Q: How can a binder grip a surface where acidic side chains surround a small hydrophobic patch and some exposed backbone? That is the problem posed by this site on a transcription regulator from Haloarculaceae.

The target sequence is: MSADVNFDDVSIVKSSKYREAVVRELAEGPATPSEIAEAVHEEIAHISRALNEMREDDLVELLVSEDRKKGRIYGLTDGGEKVQSYLSDR

The starting nanobody, numbered sequentially along its chain, is: EVQLVESGGGLVQPGGSLRLSCAASGFGFDDYAMSWVRQAPGKGLEWVATIANHNGRTYYVDSVKGRFTISRDNAKKSLYLQMNSLRAEDTAVYYCARFHGHRALPGGLERLGHRGQGTLVTVSS

The predicted pose of the binder on its target:
């Protein structure tokens, strides 16, 4: 159990099936929105919105420049990894 | 023209080490996350590691964590993979690539966009 996880972040992720799906998928490694959407069988629009929300909360990060329109790859931040670890321990 | 050239593969015994290099040209290397992916004989592509372009953050598939280290030198436009404690299951052709998440693999090498020709790593007694 991670003692330094932010419980507000846990609440943010648990409040949406899409954010939960994003955390689980990115725990397996970086991915683009289309890769995540395909893997979790959800619409890319829902996944993209979840990614944007989680980025605002510093749970995911963009691994390329923001001005890139295609091939935007995301990874979990340290905070996102702590949330993932907390949720997987439960 | 975008070019990626891998090198450093070879035959090693289990427990051995290799360092792979990837020389990049024809694009703004500094602007891209870079990845190593591999293809074992008779298997699909597997994502191995990714390094971000801005903050140097690294990501690894679980099977190589603690054994492999991805790094980059933006001044030399080069990507590296230090592979330690090699195992037979690490035997594969290794490719460097731009923009590759762990799930890019179902489309095979064509879905990688620009990639090199690969470098063969064989881990065998």
């Amino acid at each position: 159990m991670s003692a330094d996880v932010n419980f507000d972040d846990v609440s943010i992720v648990k409040s949406s099936k899409y954010r939960e799906a994003v955390v689980r998928e990115l725990a397996e490694g970086p991915a683009t929105p289309s890769e995540i959407a395909e893997a979790v069988h959800e619409e890319i629009a829902h996944i993209s919105r979840a990614l944007n929300e989680m980025r605002e909360d510093d749970l995911v990060e963009l691994l390329v420049s923001e001005d890139r329109k295609k091939g935007r790859i995301y990874g979990l931040t340290d905070g996102g990894e702590k949330v993932q670890s907390y949720l997987s321990d439960r | 023209e975008v070019q990626l050239v891998e090198s450093g593969g070879g035959l090693v015994q289990p427990g051995g080490s290799l360092r792979l290099s990837c020389a990049a040209s024809g694009f703004g290397f500094d602007d891209y996350a870079m990845s190593w992916v591999r293809q074992a004989p008779g298997k699909g592509l597997e994502w191995v590691a990714t390094i971000a372009n801005h903050n140097g953050r690294t990501y690894y598939v679980d099977s190589v964590k603690g054994r492999f280290t991805i790094s980059r030198d933006n001044a030399k436009k080069s990507l590296y993979l230090q592979m330690n404690s090699l195992r037979a299951e690490d035997t594969a052709v290794y490719y460097c690539a731009r923009f590759h998440g762990h799930r890019a693999l179902p489309g095979g090498l064509e879905r990688l966009g620009h990639r090199g020709q690969g470098t063969l790593v064989t881990v065998s007694s």

A: It has to cover the nonpolar patch while giving partners to the polar groups it buries. All structures and binding changes here come from a model's predictions, not from measurement. Each candidate mutates the incumbent, the best binder so far, and is compared with it.

Q: Is A52->T, in CDR2, expected to enhance or reduce affinity?

A: It is expected to reduce it. Binder A52 rests against target L63, and a branched threonine may be too bulky there, although the candidate has no reliable bound structure to confirm this.

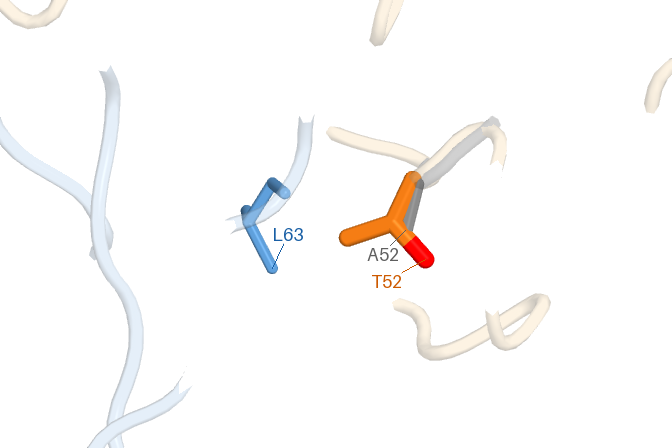
A52->T is overlaid on the incumbent's pose near target L63, with the old side chain gray, the new one orange and the target blue. In every panel, a dashed line is a polar contact in that particular model; the text goes by what most predictions agree on, which may be fewer bonds.

Q: True or false: A33->Y in CDR1, with H54->N and N55->Y in CDR2, would boost affinity.

A: False; predicted affinity goes down. In the incumbent, A33 meets target L63, H54 grazes target V64 and S65, and N55 hydrogen-bonds to target E61. Two new rings may crowd the site, but their placement is uncertain.

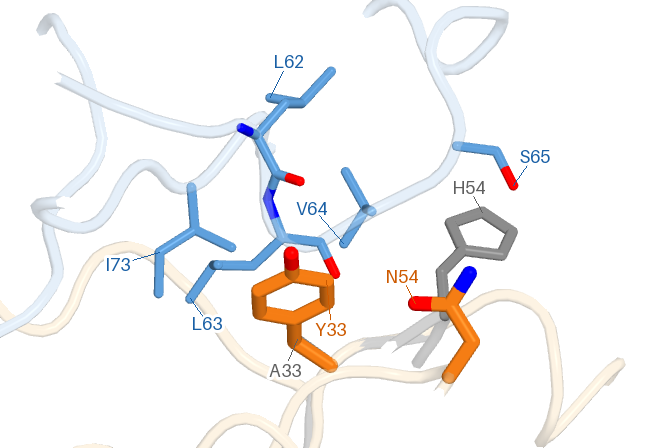
A33->Y and H54->N are overlaid on the incumbent's pose near target L63, V64 and S65.

Q: How do N55->R and Y59->Q, in CDR2, affect the thermodynamic favourability of binding?

A: It is predicted to go down. Binder Y59 covers target P30, L63 and G75 and hydrogen-bonds to target E61 and the L76 backbone. Glutamine probably cannot replace that ring, though N55's bond to target E61 is also at stake and no dependable pose emerges.

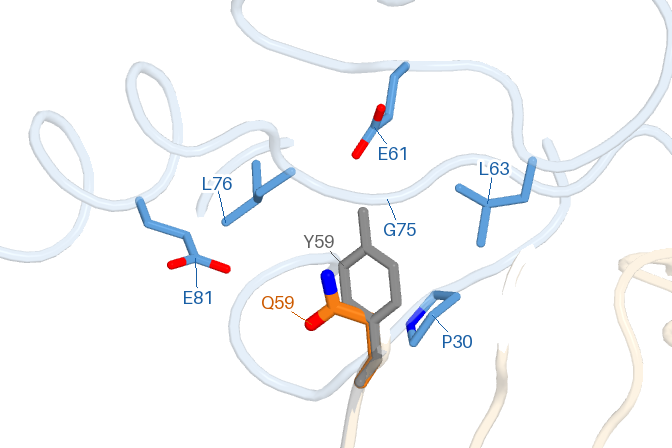
Y59->Q is overlaid on the incumbent's pose near target P30, E61 and L63.

Q: Should D31->N, in CDR1, strengthen or weaken binding?

A: It is expected to weaken it. Binder D31 only brushes target V64 and S65, and the candidate cannot be placed reliably, so the contacts leave this unexplained.

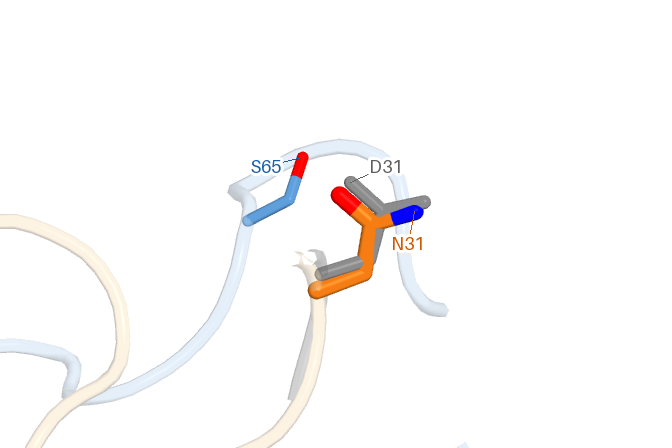
D31->N is shown beside target S65.

Q: True or false: N53->L with R57->I, both in CDR2, would raise affinity.

A: False; computed affinity falls. Binder N53 touches target V64 and shares a backbone hydrogen bond with target L63, while R57 forms salt bridges with target E61, D78 and E81. The new pose is uncertain, and neither mutation can be blamed alone.

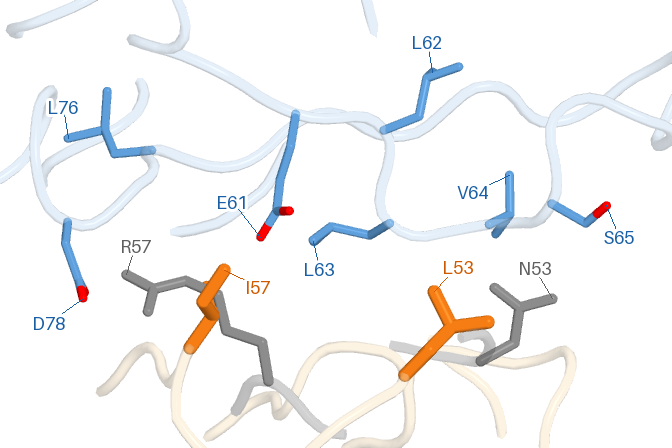
R57->I and N53->L appear with target E61, L63, V64 and D78.

Q: What happens to the favourability of binding with N53->Y and, in CDR3, G101->I?

A: It goes up in the model, making this candidate the incumbent. Binder Y53 keeps the backbone bond and spreads across target L63, V64 and S65, while D31 gains a backbone hydrogen bond with target S65. Binder I101 merely skims target E35. Nearby, H102 gains contact with target A31, and R103 loses its packing against target E25.

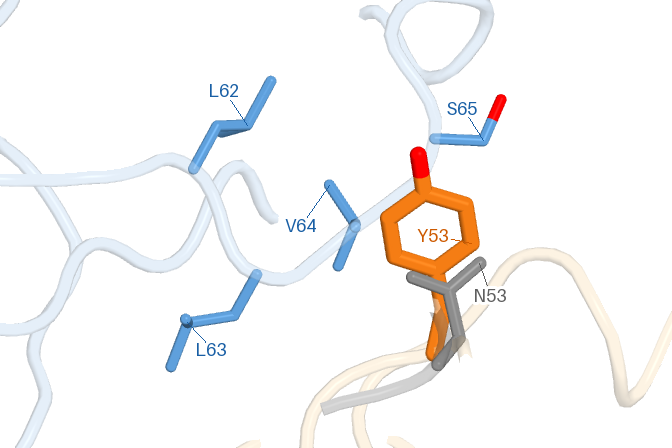
N53->Y is shown with target L63, V64 and S65.

Q: Are A52->M, Y53->W and R57->Y together likely to enhance or reduce affinity?

A: They are expected to reduce it greatly. No trustworthy pose results, but enlarging both binder residues that lie against target L63 may overfill the space. Tyrosine also cannot make R57's salt bridges.

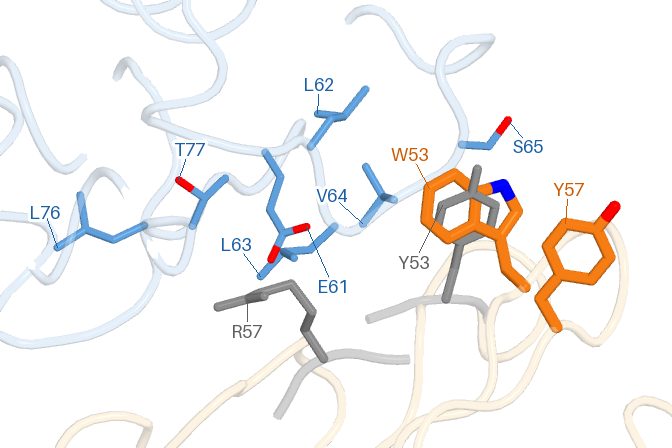
Y53->W and R57->Y appear with target E61, L63, V64 and T77.

Q: True or false: D31->I, Y53->G and, in CDR3, H102->A would improve affinity.

A: False; predicted affinity drops sharply. The binder gives up the Y53 ring and the histidine that hydrogen-bonds to target E25, and changes a residue contacting target S65. Any of these could matter, and the bound arrangement is unclear.

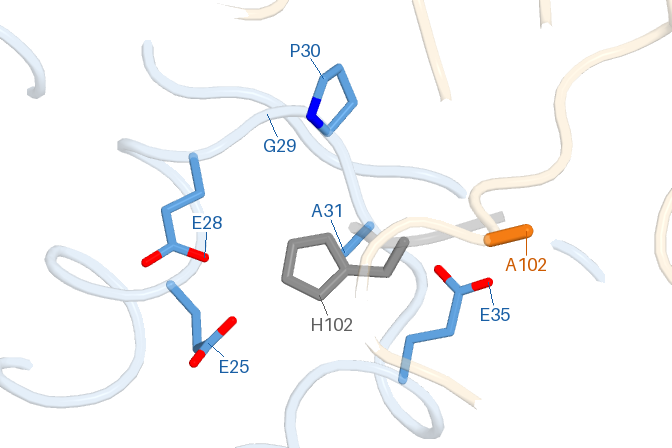
H102->A is shown with target E25, P30, A31 and E35.

Q: How does reverting with I101->G affect the favourability of binding?

A: It is computed to rise, and this becomes the incumbent. Either residue touches the target only faintly, so contacts do not explain the gain; glycine may simply suit the loop's shape. Only N53->Y now separates the incumbent from the start, which shows that the tyrosine helps on its own.

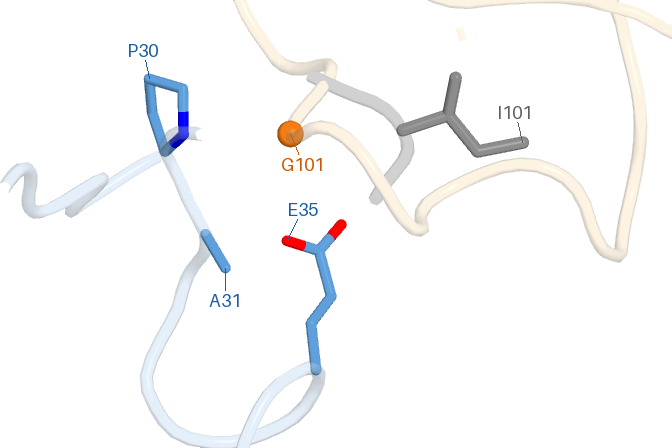
I101->G appears near target P30, A31 and E35.

Q: Would H100->A, L109->P and E110->D, all in CDR3, be affinity-enhancing or affinity-reducing?

A: They are expected to be enhancing, and all three are carried forward. Binder position 100 grazes target I73 before and after, and the other two make no lasting contact. Binder R57 gains packing against target E61. An indirect effect on loop shape is plausible, but no single mutation can take the credit.

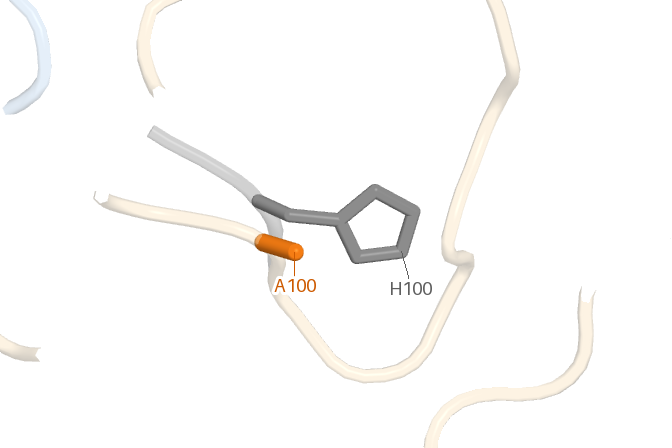
H100->A is shown with no target residue close enough to draw.

Q: True or false: R57->S would boost affinity.

A: False; predicted affinity stays about level, and the incumbent keeps R57. Arginine bridges to target E61, D78 and E81, touches target T77 and bonds to the target's L76 backbone, whereas serine only hydrogen-bonds to target E61. Those salt bridges may contribute little overall, perhaps because pairing charges means stripping water from them.

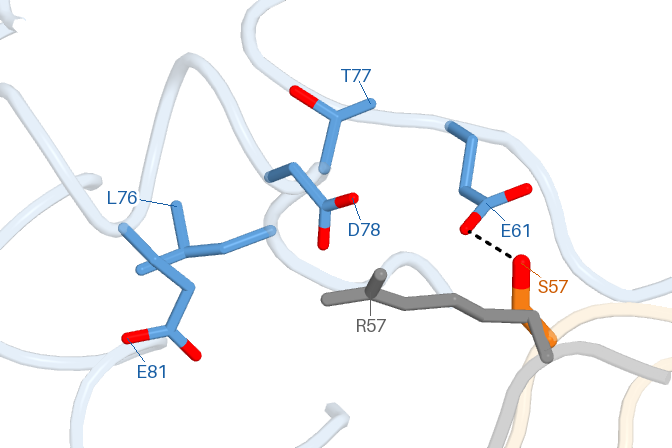
R57->S appears with target E61, D78 and E81.

Q: How is the favourability of binding affected by D31->I with Y53->G?

A: It falls steeply in the prediction. Both positions lose their backbone hydrogen bonds and close packing along target L63 to S65. Since the new residues still have those backbone groups, the old side chains probably help hold them in register. New contacts from binder H54 to target L63 and binder L105 to target E35 do not compensate.

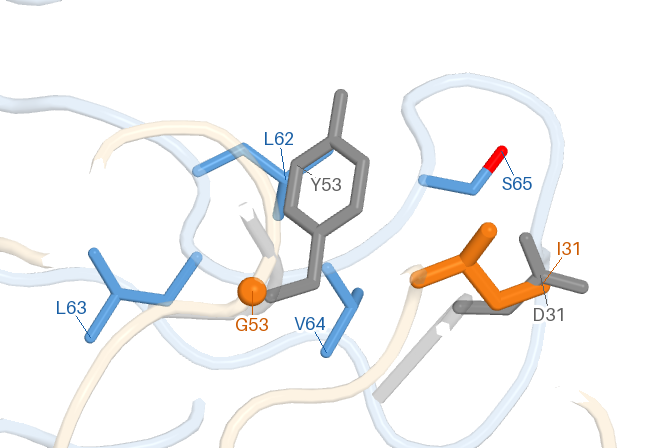
D31->I and Y53->G are shown with target L63, V64 and S65.

Q: Should Y53->G with F99->N, in CDR3, strengthen or weaken binding?

A: It is expected to weaken it severely, leaving no convincing pose. Binder F99 lies against target G71, so two aromatic contacts disappear together. Every candidate containing Y53->G fares much worse, which implicates that ring without isolating it.

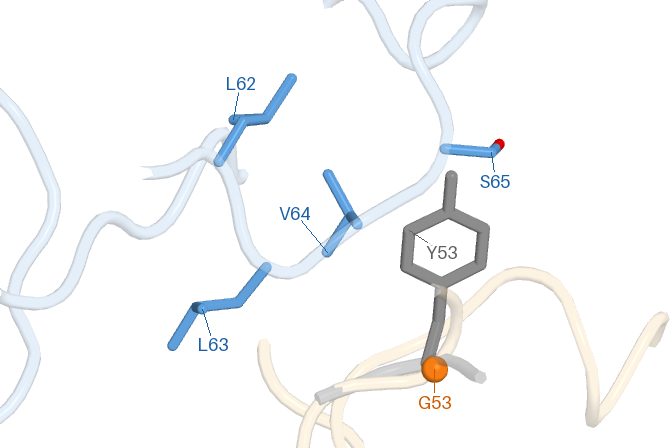
Y53->G is overlaid on the incumbent's pose near target L63, V64 and S65.

Q: True or false: H102->F would increase affinity.

A: False; modelled affinity goes far down. Phenylalanine preserves the contacts with target E28 and G29 and the backbone bond with target P30, but loses the hydrogen bonds to target E25's side chain and backbone. Histidine's ring nitrogens therefore seem to supply something that aromatic bulk cannot.

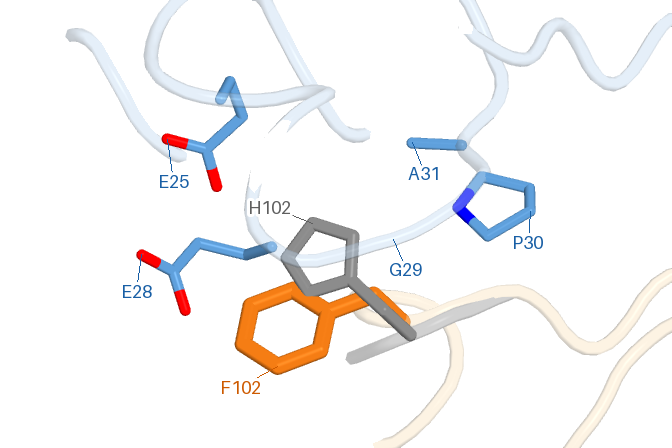
H102->F appears with target E25, E28, G29 and P30.

Q: What do Y59->I and, in CDR3, R103->H do to the favourability of binding?

A: They are predicted to lower it greatly. Binder I59 still reaches target P30 and L63, but loses target G75 and the hydrogen bonds to target E61 and L76. Binder H103 offers target E25 a hydrogen bond in place of a salt bridge. Either change could account for the decline.

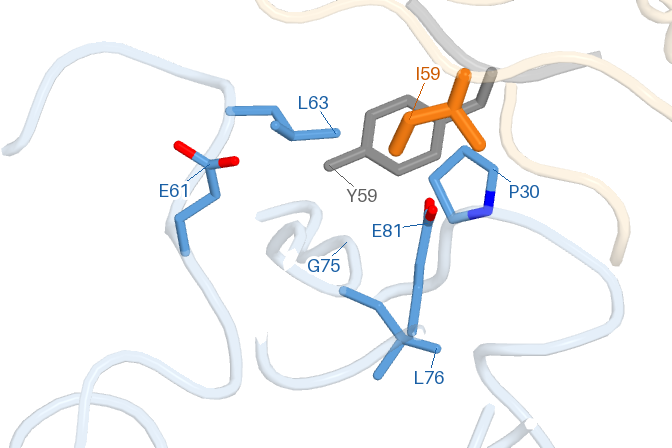
Y59->I is shown with target P30, E61, L63, G75 and L76.

Q: Is R57->D with H102->D expected to enhance or reduce affinity?

A: It is expected to reduce it by a wide margin. The pose is unresolved, but both aspartates would face acidic partners, target E61, D78 and E81 for the first and target E25 for the second. Repulsion and the loss of histidine's bonds are likely causes.

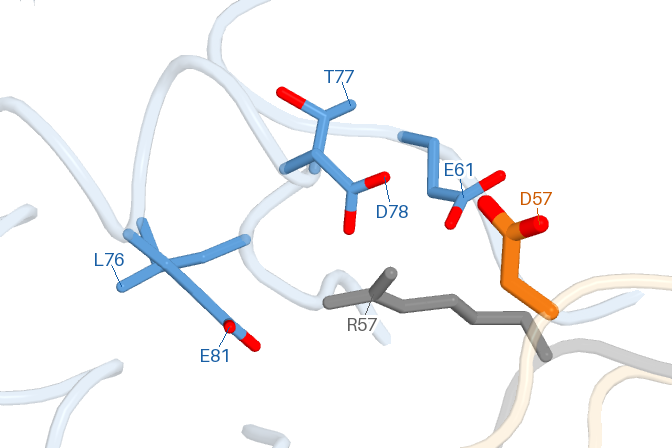
R57->D appears with target E61, D78 and E81.

Q: True or false: R111->S, in CDR3, would boost affinity.

A: False; computed affinity is essentially unchanged, and the incumbent stays. Neither side chain keeps up any contact with the target.

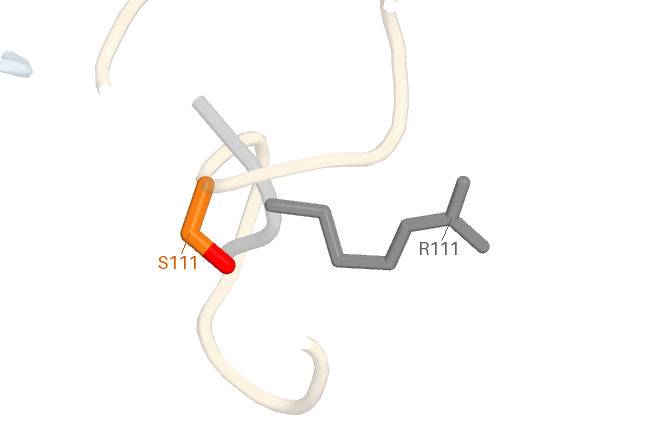
R111->S is shown with no target residue near enough to draw.

Q: Which design ranks best overall?

A: The one carrying N53->Y, H100->A, L109->P and E110->D. Its interface is confidently modelled, and its predicted binding is far better than the start's.

Its sequence is: EVQLVESGGGLVQPGGSLRLSCAASGFGFDDYAMSWVRQAPGKGLEWVATIAYHNGRTYYVDSVKGRFTISRDNAKKSLYLQMNSLRAEDTAVYYCARFAGHRALPGGPDRLGHRGQGTLVTVSS

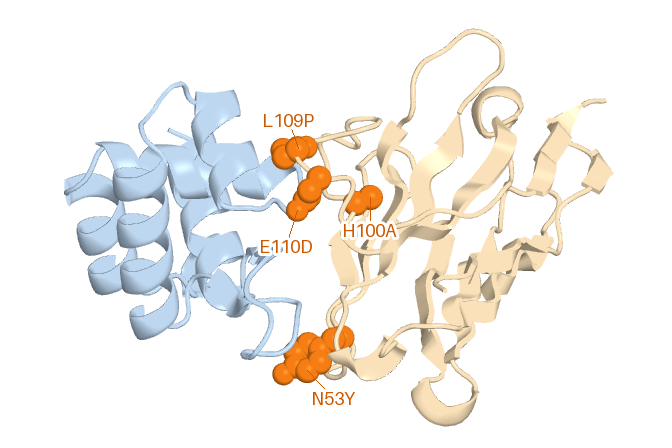
The whole final complex shows the target in pale blue and the binder in pale orange, with side chains that differ from the start as orange spheres.

Q: What does this target want from a binder?

A: The predictions favour tyrosine at binder position 53, lying along target L63 to S65, and histidine at 102, hydrogen-bonding to target E25. They also prefer aspartate at binder 31 and glycine at 101. With less direct evidence, they support a small residue at binder 52, tyrosine at 59 for both packing and hydrogen bonds, phenylalanine at 99 and arginine at 103, along with A100, P109 and D110 as a set.

Binder positions 57 and 111 tolerate serine, so even a well-connected arginine can be dispensable. The predictions argue against crowding target L63, stripping the ring from binder 53, making binder 102 nonpolar, or pointing new carboxylates at the target's acidic residues.